Biochemist: The target is an XRE family transcriptional regulator from unclassified Caudoviricetes.

Target sequence: MTKKHNIKIELEEMMWKRRIKSVNQLSKMTGLARTTITRILKGEAEQISFETLEKLCDVLQCDVADLIVRRKDEVS

Starting antibody Fv, each chain numbered sequentially: VH: EVQLLESGGGLVQPGGSLRLSCAASGFTIDRYIMSWVRQAPGKGLEWVSAISGYRGETYYADSVKGRFTISRDNSKNTLYLQMNSLRAEDTAVYYCAKVTLEPIYWGQGTLVTVSS VL: DIQMTQSPSSLSASVGDRVTITCRASQSIDTFLNWYQQKPGKAPKLLIYAASSLQSGVPSRFSGSGSGTDFTLTISSLQPEDFATYYCQQNYDPYSITFGQGTKVEIK

Structural biologist: The structures are models, so every effect on binding is a prediction, not a measurement.

Biochemist: What happens with heavy G53W plus light Y92Q and P94Y?

Structural biologist: Computed binding goes down sharply, with no reliable pose. Originally, heavy Gly53 hydrogen-bonds through its backbone to target Glu13, while light Tyr92 and Pro94 rest against target Arg19 and Trp16. The larger rings may not fit, but no single mutation can be blamed.

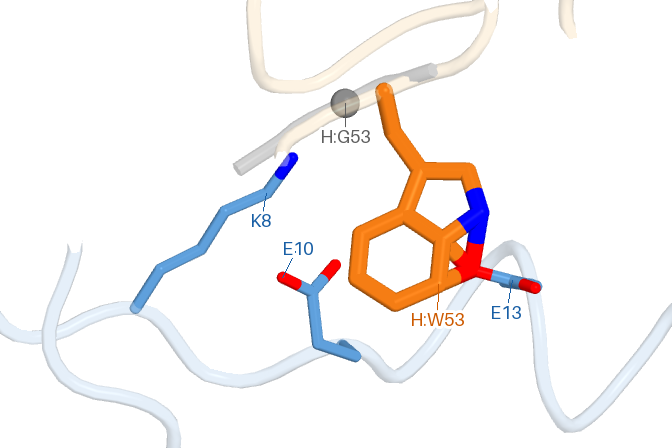
Heavy G53W near target Lys8, Glu10 and Glu13, with old side chains gray, new ones orange and target residues blue. The close-ups each come from a single predicted structure, whose polar contacts are dashed; the discussion ignores those that don't recur across predictions.

Biochemist: And light F32W, in CDR-L1?

Structural biologist: It is predicted to boost binding, and this candidate becomes the incumbent. Tryptophan touches the same target residues as phenylalanine: Trp16, Arg19 and Lys21. Its broader ring probably covers the target's indole and two long basic side chains better.

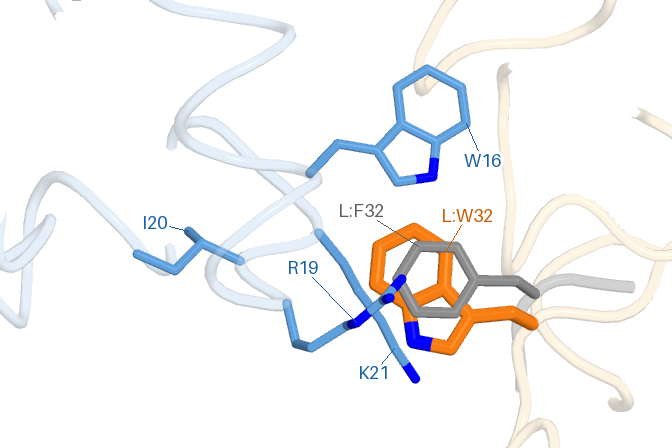
Light F32W with target Trp16, Arg19, Ile20 and Lys21.

Biochemist: How about heavy Y32V with light T31I?

Structural biologist: That is expected to hurt badly, and the placement becomes uncertain. Heavy Tyr32 only grazes target Glu12 and Leu41, while light Thr31 hydrogen-bonds to target Lys21. Isoleucine cannot make that side-chain bond, which may contribute.

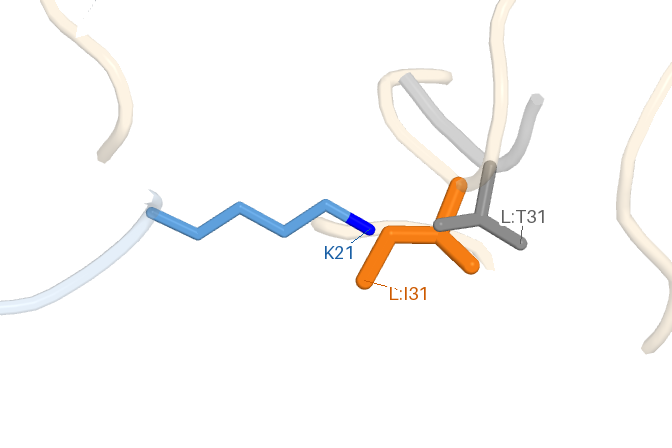
Light T31I, overlaid on the earlier pose, beside target Lys21.

Biochemist: What do heavy R31W, I33P and S52T do together?

Structural biologist: They are computed to be strongly unfavorable, leaving no trustworthy pose. In the incumbent, heavy Arg31 lies against target Lys42, and heavy Ile33 against target Glu13, which heavy Ser52 just brushes. Proline might distort CDR-H1, though its effect isn't isolated.

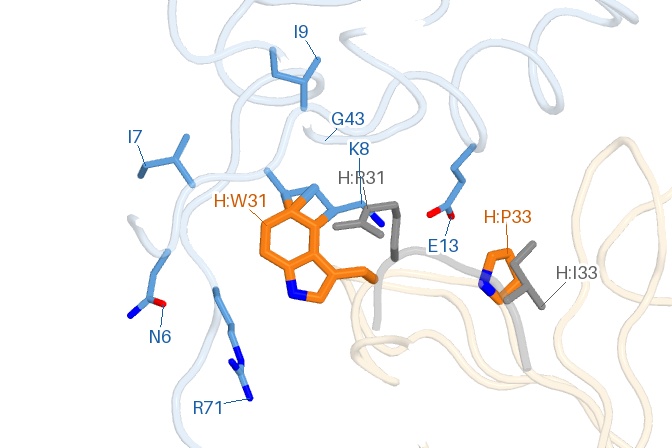
Heavy R31W and I33P among target residues including Lys8, Glu13 and Gly43.

Biochemist: Suppose heavy S52T comes with light Y95W.

Structural biologist: The pair is expected to reduce affinity greatly, and the model finds no dependable arrangement. Both positions face target Glu13, which light Tyr95 touches and hydrogen-bonds to. Extra bulk there could cause crowding.

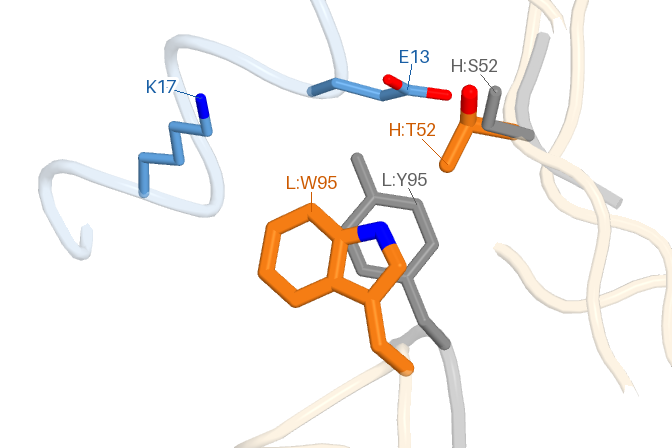
Light Y95W and heavy S52T with target Glu13 and Lys17.

Biochemist: What about heavy L101D with light Y95H?

Structural biologist: Computed binding drops steeply, without a credible pose. Heavy Leu101, in CDR-H3, nestles against target Glu12, Met15 and Trp16, with a backbone hydrogen bond to Glu12. Aspartate would put negative charge beside a glutamate and a nonpolar patch, a plausible mismatch, though histidine may also disturb the light chain's contact with target Glu13.

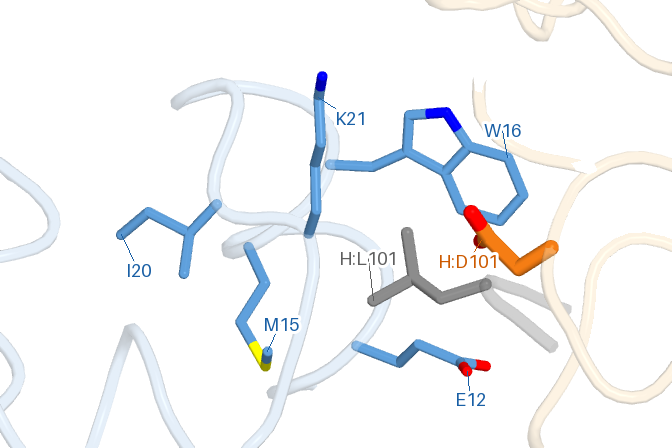
Heavy L101D, overlaid on the earlier pose, near target Glu12, Met15 and Trp16.

Biochemist: And heavy R31L with light T31D?

Structural biologist: These are expected to enhance affinity, and both carry forward. Light Asp31 forms a salt bridge with target Lys21 where threonine made a hydrogen bond. Heavy Leu31 leans on target Lys8, whereas arginine lay against Lys42. Both mutations plausibly suit lysine-rich surroundings, by adding negative charge or removing positive. Heavy Tyr54 also gains hydrogen bonds to the target backbone at Asn6 and Ile7.

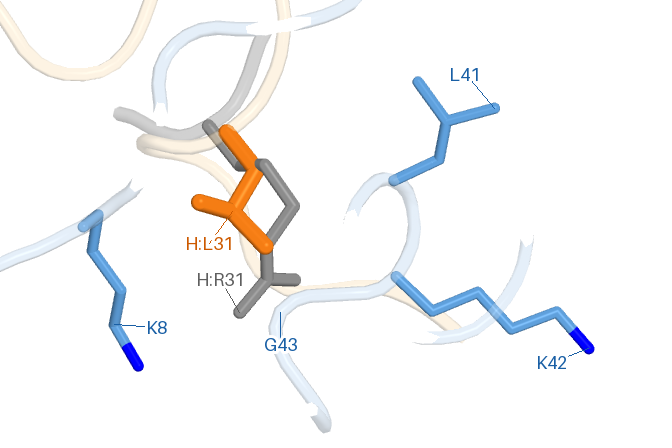
Heavy R31L with target Lys8, Leu41, Lys42 and Gly43.

Biochemist: What does heavy Y54A do in CDR-H2?

Structural biologist: Computed binding is essentially unchanged, so the incumbent stays. Tyrosine's hydrogen bonds to target Asn6, Ile7, Glu10 and Arg71 disappear. Alanine still touches target Lys8 and Val69, and heavy Leu31 picks up target Lys42. Tyrosine's network apparently adds little overall.

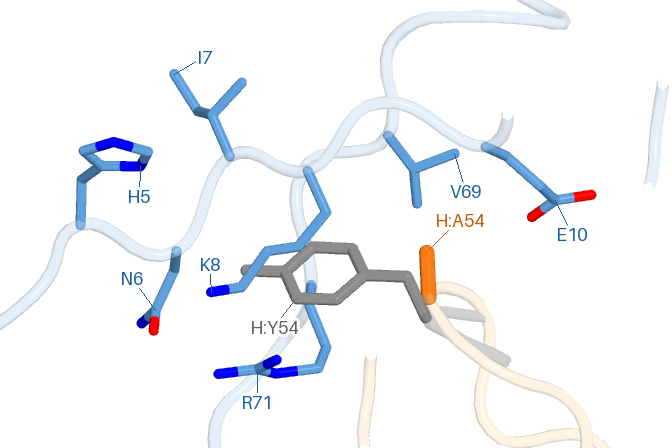
Heavy Y54A near target Asn6, Ile7, Lys8, Glu10, Val69 and Arg71.

Biochemist: How do heavy L31W and light P94I fare?

Structural biologist: They are predicted to diminish binding greatly. Heavy Trp31 keeps target Lys8, adds a backbone hydrogen bond to it and reaches Gly43. Light Ile94 touches target Trp16 as proline does. Heavy Tyr54 loses its bond to target Ile7, but that hardly explains the drop. Perhaps CDR-L3 needs proline's rigidity, or tryptophan is too bulky.

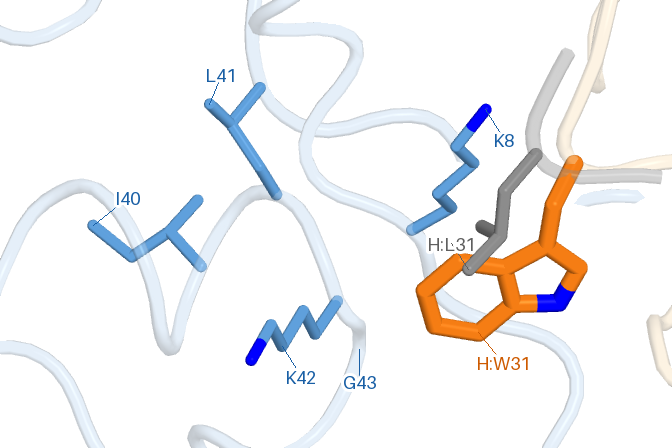
Heavy L31W near target Lys8, Lys42 and Gly43.

Biochemist: What about heavy S52N and V99F?

Structural biologist: That combination is computed to be very unfavorable. Heavy Asn52 gains a hydrogen bond to target Glu13, but heavy Phe99 loses valine's contact with target Trp16. Despite new contacts in CDR-H1, heavy Ile33 and Gly53 let go of Glu13, and heavy Leu101 loses its bond to target Glu12. The larger side chains may unseat the loops.

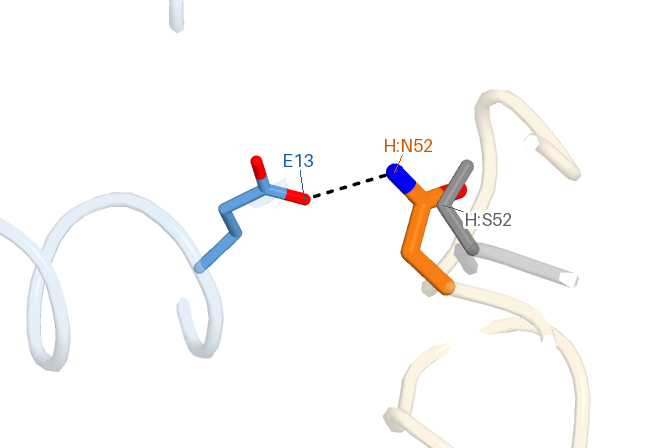
Heavy S52N beside target Glu13.

Biochemist: And light A50G, in CDR-L2?

Structural biologist: It is expected to make no real difference and isn't kept. Either residue merely skims target Lys21, so the methyl group probably contributes little.

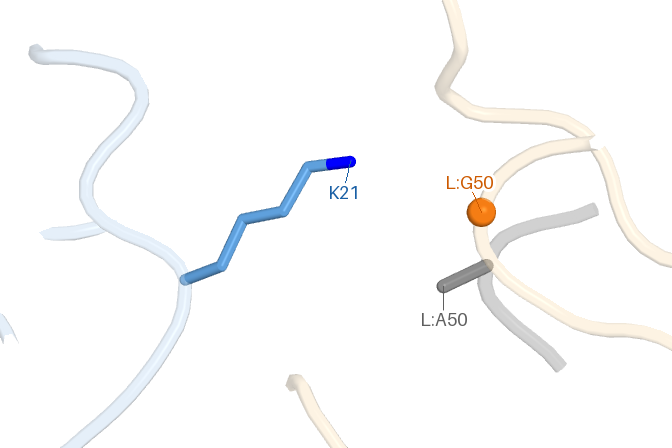
Light A50G beside target Lys21.

Biochemist: What happens with light Y92R, in CDR-L3?

Structural biologist: Computed binding goes down, so tyrosine stays. Arginine still lies against target Arg19, but the backbone hydrogen bond is lost and two positive charges now sit close together. Repulsion is a likely reason.

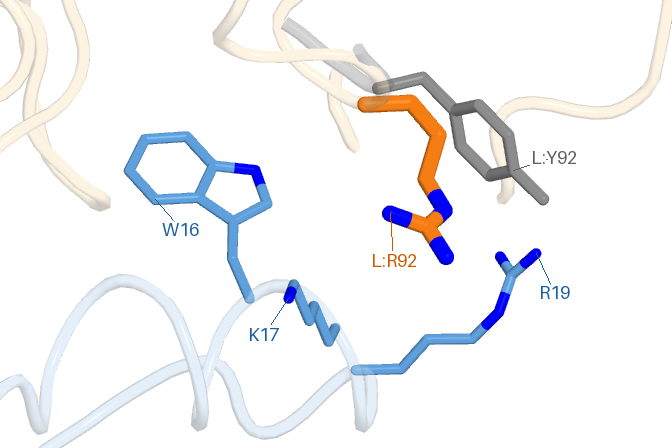
Light Y92R with target Trp16, Lys17 and Arg19.

Biochemist: How about heavy Y32H and Y54L with light D93N?

Structural biologist: Together they are expected to help, giving a new incumbent. Heavy His32 hydrogen-bonds to target Glu12, which tyrosine simply touched. Heavy Leu54 gives up target Asn6 and Ile7 but lies along Lys8, Ile9, Glu10, Val69 and Arg71, where strand residues offer nonpolar surface. Light position 93 has no lasting contact either way, and heavy Leu101 loses its bond to Glu12. The credit can't be divided.

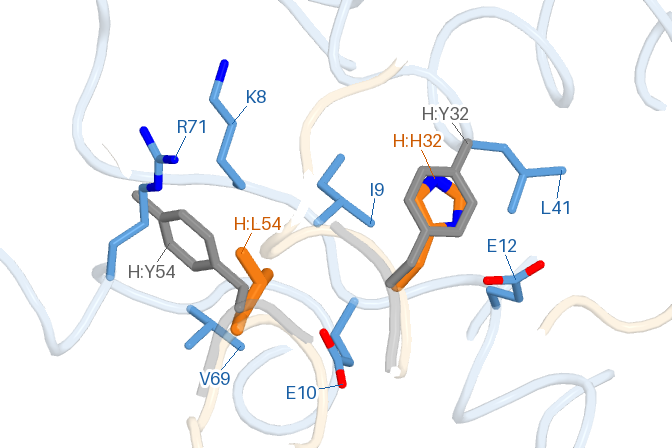
Heavy Y54L and Y32H near target Lys8, Ile9, Glu10, Glu12 and Val69.

Biochemist: And light Y95F?

Structural biologist: Computed binding holds about level, and the incumbent stands. Phenylalanine still rests on target Glu13 without the hydrogen bond. The ring's fit may matter more than its hydroxyl, consistent with the earlier tryptophan and histidine candidates.

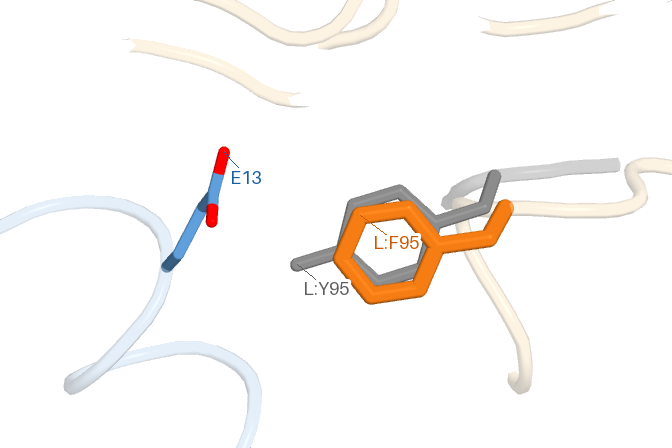
Light Y95F beside target Glu13.

Biochemist: What do heavy P103G and light S96R do?

Structural biologist: They are predicted to boost binding, and both are kept. Neither CDR3 position touches the target consistently, before or after, and heavy Leu101 loses contact with target Met15. The contacts don't explain the gain; altered loop shape is one possibility.

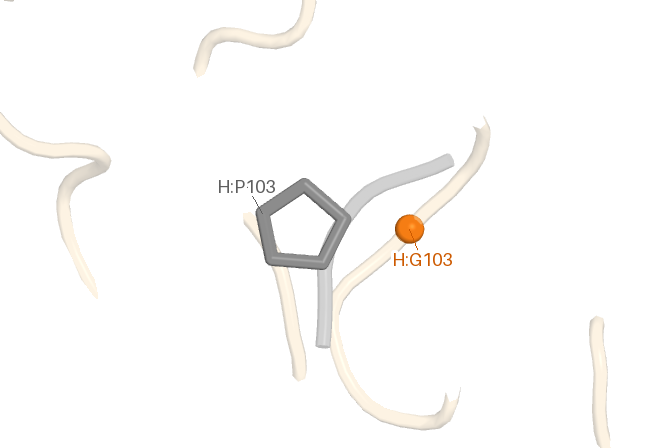
Heavy P103G, with no target residue close enough to draw.

Biochemist: Which design comes out best overall?

Structural biologist: That last candidate, with heavy R31L, Y32H, Y54L and P103G, and light T31D, F32W, D93N and S96R. Its computed binding is far better than the starting design's, and its modeled interface is confident.

Final sequence: VH: EVQLLESGGGLVQPGGSLRLSCAASGFTIDLHIMSWVRQAPGKGLEWVSAISGLRGETYYADSVKGRFTISRDNSKNTLYLQMNSLRAEDTAVYYCAKVTLEGIYWGQGTLVTVSS VL: DIQMTQSPSSLSASVGDRVTITCRASQSIDDWLNWYQQKPGKAPKLLIYAASSLQSGVPSRFSGSGSGTDFTLTISSLQPEDFATYYCQQNYNPYRITFGQGTKVEIK

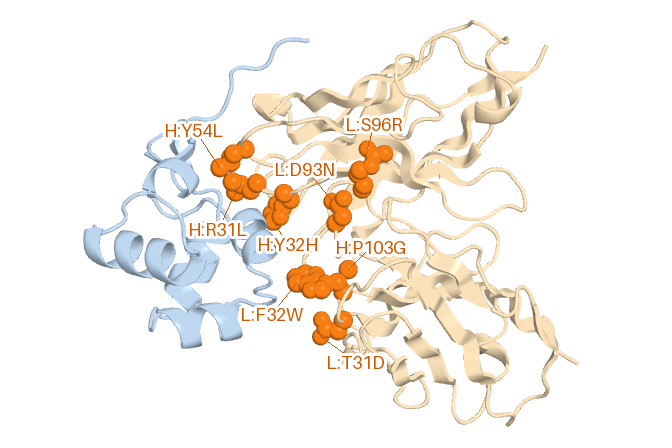
The final complex, with the target pale blue, the binder pale orange and side chains differing from the start as orange spheres.

Biochemist: So what does this target want from a binder?

Structural biologist: The predictions favor surrounding target Trp16 with aliphatic heavy Ile33, Val99 and Leu101, together with light Trp32, Asn91 and Pro94. The broad ring at light 32 is the only gain traced to one mutation.

Around target Arg19 and Lys21, they favor tyrosine at light 92 and an acid at light 31, while heavy Asp30 pairs with target Arg71. Target Glu12 takes a hydrogen bond from heavy His32, and Glu13 suits heavy Gly53 and a tyrosine or phenylalanine at light 95. Leucines at heavy 31 and 54 cover target Lys8, though a large side chain at 54 appears optional.

Avoid positive charge at light 92. More tentatively, since these mutations come only in combinations, avoid an acid at heavy 101, tryptophan at heavy 31, extra bulk at heavy 52, 53 or 99, and replacing light Pro94.